Substitutions in a nanobody against a Luteibacter tRNA-ribosyltransferase

Target, queuine/archaeosine tRNA-ribosyltransferase from Luteibacter (possibly a single domain): MKYCDGQVSQLGDIVSLGGKLGTVVSDIDGGQYGISPEYSAEQWAYLGAGVMIEFESYGLIHYIEPEHDLVLVHRAESK

Starting nanobody: DVQLQASGGGSVQAGGSLRLSCVASQNILSMTDIGWYRQVPGSQRERVALIVKDSLIYAGSVEGRFTISRDNAKNSIYLQMNNLKPEDSAVYYCRALKRRLYWGQGTQVTVSS

Predicted structure:
């Protein structure tokens, strides 16, 4: 998925939607999945596209296209 | 929000058949996917059958025995379960994905040997 600013979403991205924080926990586009079973490829790879973002307030949301106010707040550096 | 109402569970002998139904409060064509999951106590819910757009996905353990179908006019999906085995005993849940996840109430299926 691309954010509205053109950056490509990555596993572990911290994002904001309407001021509420979320984390990209499954990157289906990139084939990268969080460690926990609920974020795994077994759970989500069948969707074929997008990301799963877990919000503290909203729970898991599937995005193929970003919402207008979904913004990248912080990205962990690659090793 | 999407509301899902599952029904049709019950007790049968091995080799028997059951048909599950799930009615959605919204047009099922607007969903990313809709289908059936099952859970035995102490385990995660496992995918049984899904409709993903125009494609169908079955768990390997049920392929050839279970058939998922939909009736768009009734906003309903069905799970025809044939040649039931004791290992199919579980609580069956209807689930839809429309950005968020929505779950129906479970319906118990019990298959006795």
């Amino acid at each position: 998925m691309k954010y509205c600013d053109g950056q490509v979403s990555q596993l572990g991205d911290i994002v904001s939607l309407g001021g509420k924080l979320g984390t990209v926990v499954s990157d289906i586009d990139g084939g990268q999945y969080g460690i926990s079973p609920e974020y795994s490829a077994e759970q989500w790879a069948y969707l074929g596209a997008g990301v799963m973002i877990e919000f503290e307030s909203y729970g898991l949301i599937h995005y193929i296209e970003p919402e207008h106010d979904l913004v990248l707040v912080h990205r962990a550096e690659s090793k | 929000d999407v509301q899902l109402q599952a029904s049709g569970g019950g007790s049968v002998q091995a080799g028997g058949s059951l048909r599950l139904s799930c009615v959605a409060s919204q047009n099922i064509l607007s969903m990313t996917d809709i289908g059936w999951y099952r859970q035995v106590p102490g385990s995660q819910r496992e995918r049984v059958a899904l409709i993903v757009k125009d494609s169908l996905i079955y768990a390997g353990s049920v392929e050839g025995r279970f058939t998922i179908s939909r009736d768009n006019a009734k906003n309903s999906i069905y799970l025809q379960m044939n040649n039931l085995k004791p290992e199919d005993s579980a609580v069956y849940y209807c689930r839809a994905l429309k950005r968020r996840l929505y779950w129906g109430q479970g319906t118990q299926v019990t298959v006795s040997s």

The site comprised the target's helical E42, Q43, W44, Y46 and L47, strand residues M52 and L60 to Y63, and loop residues Y58 and E65 to E67. Nanobody residues D33, L50, V52, I57 and R95 surrounded target Y46, while CDR3 residues L97, R99, R100 and L101 reached W44, L47, the strand and the loops. Numbering is sequential along each chain, with no antibody scheme, and all substitutions were in the nanobody. Every structure and every gain, loss or tie described here was computed, not measured.

In round 1, the predicted effect of R95V/L101G was much weaker binding than at the start. The variant could not be placed reliably on the target. It gave up two CDR3 side chains, R95, which had hydrogen-bonded to target Y46, and L101, which had rested against target W44, so either loss could have mattered.

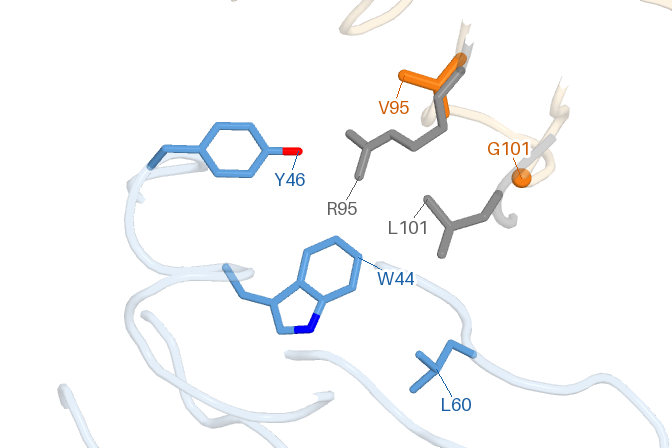
R95V/L101G overlaid on the earlier pose, with old side chains gray, new ones orange and target W44, Y46 and L60 blue. Throughout, dashed lines are the polar contacts of just the one model drawn; the discussion ignores those that don't recur across predictions.

The model suggested that S55D/R99G, in round 2, lowered affinity. CDR2 position 55 made no lasting contact in either form. G99 kept the backbone hydrogen bond to target H62 but lost the arginine's contact with Y63 and its salt bridge to E67, the likelier cause. The starting design remained the best so far.

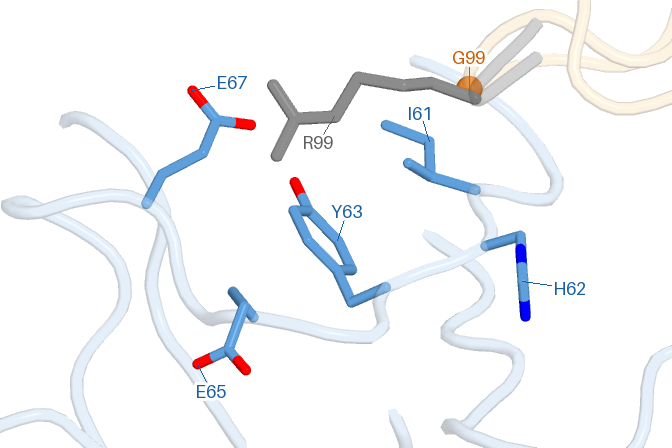
R99G beside target H62, Y63 and E67.

In round 3, L50V/I57L made predicted binding stronger, and both CDR2 substitutions were carried forward. The shorter V50 only grazed target Y46, L57 lay against it as isoleucine had, and framework R47 gained contact with it. The pair may have let the tyrosine settle better among its neighbours, though their contributions could not be separated.

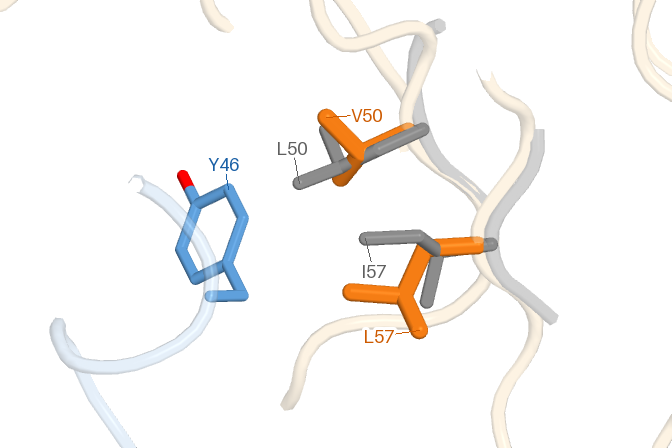
L50V/I57L around target Y46.

Round 4 assessed L97I/R99Y; the binder was predicted to underperform the best design so far. In CDR3, I97 kept leucine's contact with target L47 but lost H62. Y99 still met target H62 and Y63, but an uncharged ring could not replace the salt bridge to E67.

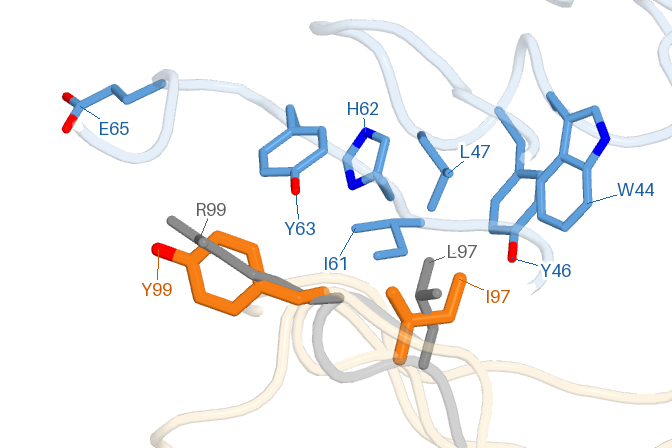
L97I/R99Y near target L47, H62 and Y63.

The expected effect of L101F in round 5 was stronger binding. In the best design so far, L101 touched target W44 and L60; phenylalanine kept both and also reached M52. Its larger, flat ring probably covered this hydrophobic patch more fully. F101 joined V50 and L57 in the design carried forward.

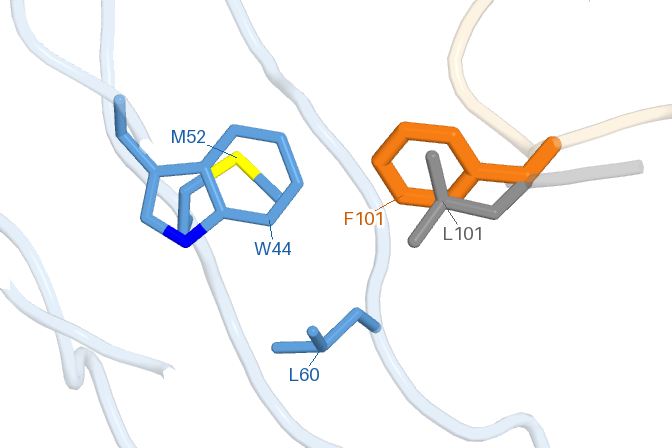
L101F with target W44, M52 and L60.

For round 6, the model suggested that T32Y/F101W left affinity far lower than before, and it found no dependable binding mode. T32 in CDR1 had only brushed target L47 and H62, while F101 had lain against W44, M52 and L60. Both replacements were bulkier, so crowding was plausible at either position.

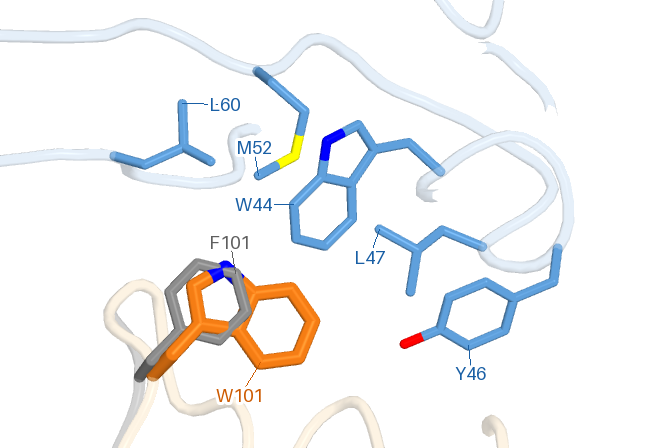
F101W near target W44, M52 and L60.

In round 7, V50M/L57F made modelled binding much weaker. M50 made fuller contact with target Y46 than valine had, whereas F57 largely lost the contact that leucine had made. Two larger side chains may have suited this space poorly, although the contacts alone did not explain so large a drop.

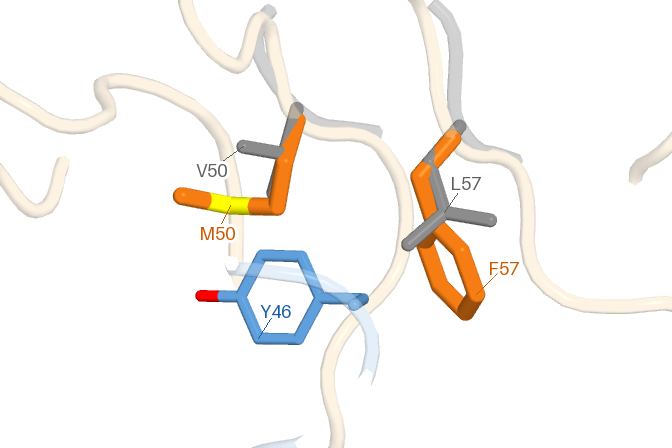
V50M/L57F around target Y46.

Round 8 tested R95F/R100I; the binder was predicted to fall far short of the best design so far. Its position on the target was uncertain. Phenylalanine could not supply R95's hydrogen bond to target Y46, and isoleucine replaced the long side chain that had leaned on target I61. Two positive charges also went together.

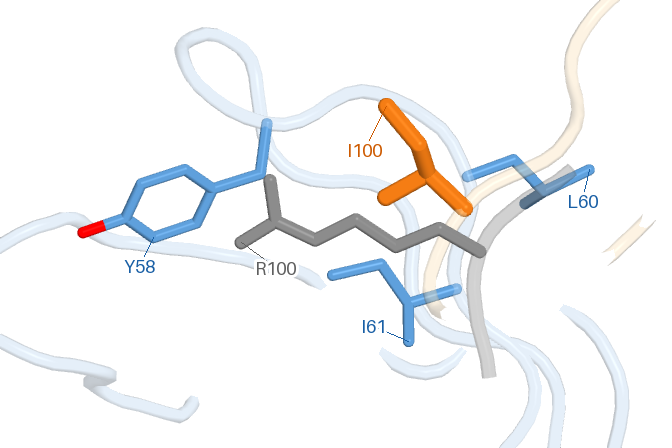
R100I near target Y58, L60 and I61.

The predicted effect of R99N, alone in round 9, was much weaker binding, with no trustworthy structure for the complex. In the best design so far, R99 hydrogen-bonded to the target backbone at H62 and E65, lay along Y63 and formed a salt bridge with E67. Asparagine was polar but presumably lacked the reach and charge for this acidic loop.

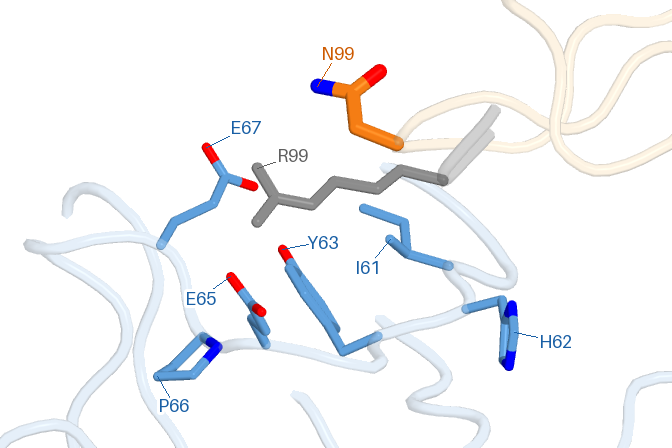
R99N near target H62, Y63, E65 and E67.

The model suggested that L57A/L97G, in round 10, sharply reduced affinity, and it settled on no convincing arrangement. L57 had bordered target Y46, and L97 had touched L47 and H62. Trimming both probably removed hydrophobic support from two parts of the interface at once.

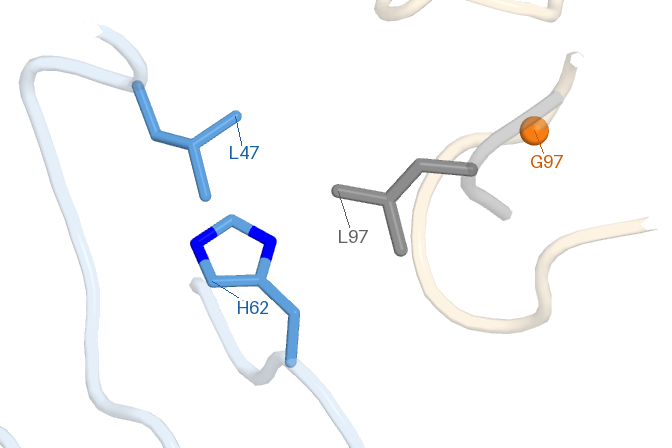
L97G overlaid on the earlier pose, with target L47 and H62.

In round 11, V52F/F101S made computed binding much weaker and left the docking unresolved. CDR2 residue V52 had sat against target Y46, where a ring may have been too large. Small, polar serine was also an unlikely substitute for F101 against target W44, M52 and L60.

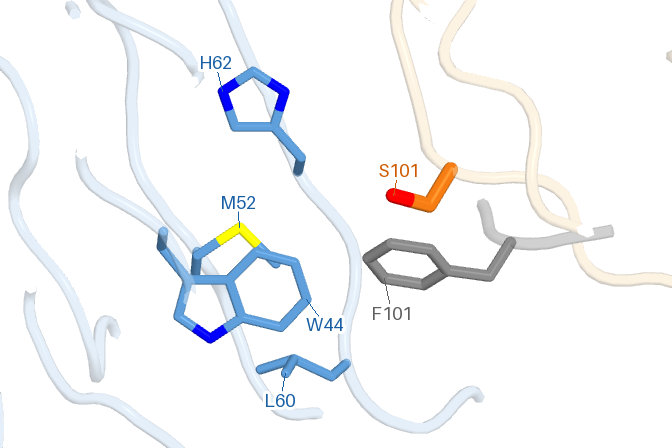
F101S near target W44, M52 and L60.

Round 12 assessed F101P; the binder was predicted to do far worse than the best design so far, and could not be positioned with confidence. Proline removed the aromatic ring from the target's hydrophobic patch and restricted the backbone, which may also have distorted CDR3.

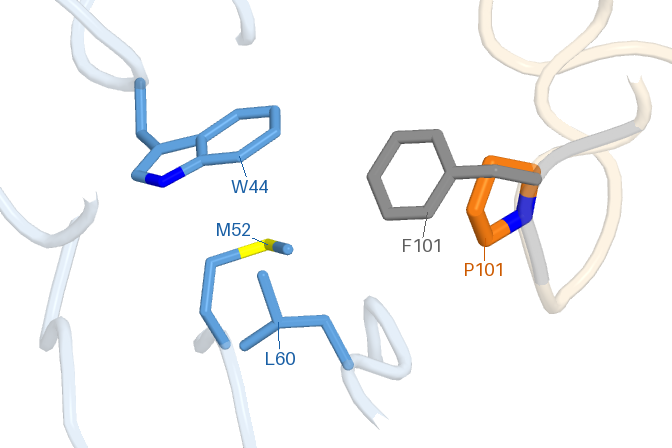
F101P overlaid on the earlier pose, with target W44, M52 and L60.

The expected effect of R99K in round 13 was much weaker binding. Lysine kept the backbone bond to target H62 and the salt bridge to E67, and newly touched I61, but lost Y63 and the hydrogen bond to the E65 backbone. Charge alone therefore seemed insufficient; arginine's flat guanidinium group can meet several partners at once.

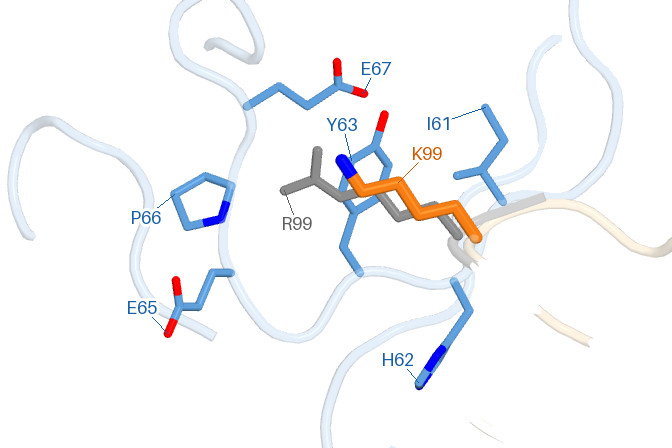
R99K among target I61, H62, Y63, E65 and E67.

For round 14, the model suggested that V52Y/F101L left affinity far lower. Y52 kept contact with target Y46, added L47 and hydrogen-bonded to the L47 backbone, while R95 gained contact with target W44. However, L101 no longer reached target M52, and nanobody R47 lost Y46. The new contacts evidently did not compensate for giving up the phenylalanine and rearranging the surroundings of Y46.

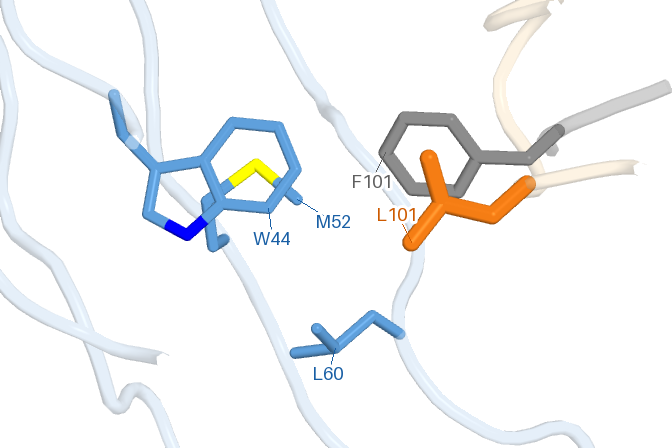
F101L with target W44, M52 and L60.

In round 15, F101W made predicted binding much weaker and gave no reliable placement. This showed that tryptophan could produce a loss like that of round 6 without T32Y. Its double ring was probably too large or the wrong shape for the space that phenylalanine occupied beside target W44, M52 and L60.

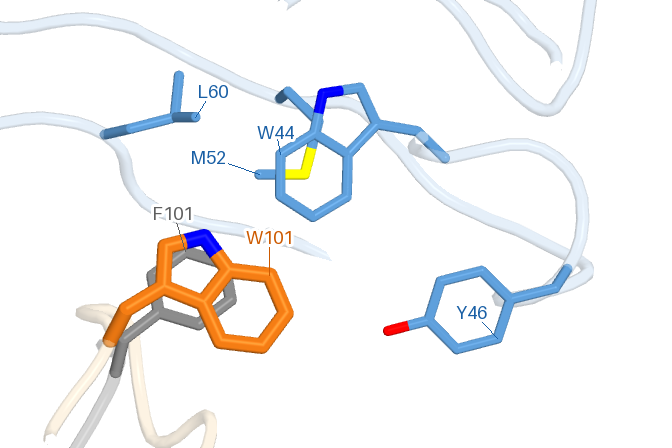
F101W near target W44, Y46, M52 and L60.

Round 16 tested R99T; the binder was predicted to rank far below the best design so far, with its orientation in doubt. Short, uncharged threonine was unlikely to reproduce arginine's contacts with target Y63, E65 and E67. Branching next to the backbone may have added strain, though that was not established.

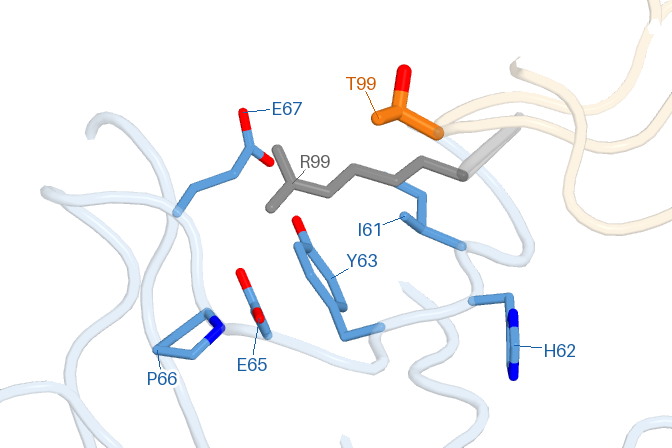
R99T overlaid on the earlier pose, with target H62, Y63, E65 and E67.

The best design overall came from round 5 and carried L50V/I57L/L101F. It was predicted to bind far better than the starting nanobody, and its interface was modelled with confidence.

Final nanobody: DVQLQASGGGSVQAGGSLRLSCVASQNILSMTDIGWYRQVPGSQRERVAVIVKDSLLYAGSVEGRFTISRDNAKNSIYLQMNNLKPEDSAVYYCRALKRRFYWGQGTQVTVSS

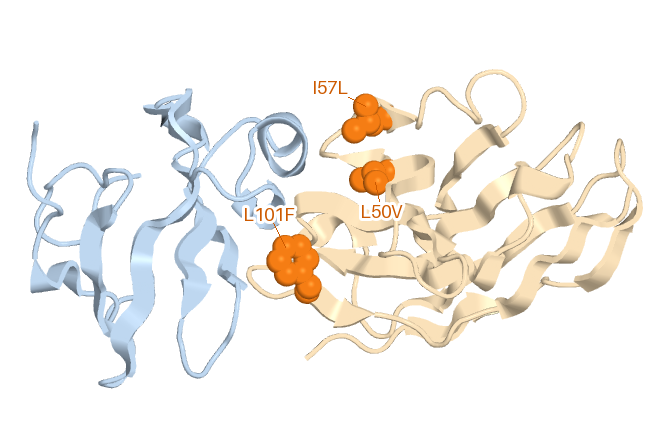
The final complex, with the target pale blue, the nanobody pale orange and the side chains at L50V/I57L/L101F as orange spheres.

The predictions favored a binder that held three parts of this target. At the patch formed by target W44, M52 and L60, they preferred phenylalanine at binder position 101. Leucine covered less, tryptophan and proline were each strongly disfavored, and glycine and serine appeared only in unsuccessful pairs. Along target H62 to E67, they favored arginine at binder position 99, combining backbone hydrogen bonds, contact with Y63 and a salt bridge to E67. Even lysine was a poor replacement.

Around target Y46, the predictions favored modest aliphatic side chains, V50, V52 and L57, with binder D33 and R95 providing hydrogen bonds and R47 alongside. Binder L97 against target L47 and H62, and R100 against I61, completed the interface. These positions were changed only in pairs or not at all, so their individual requirements were less certain. Overall, the predictions argued against adding aromatic bulk around Y46, trimming away the contacting leucines or replacing the CDR3 arginines.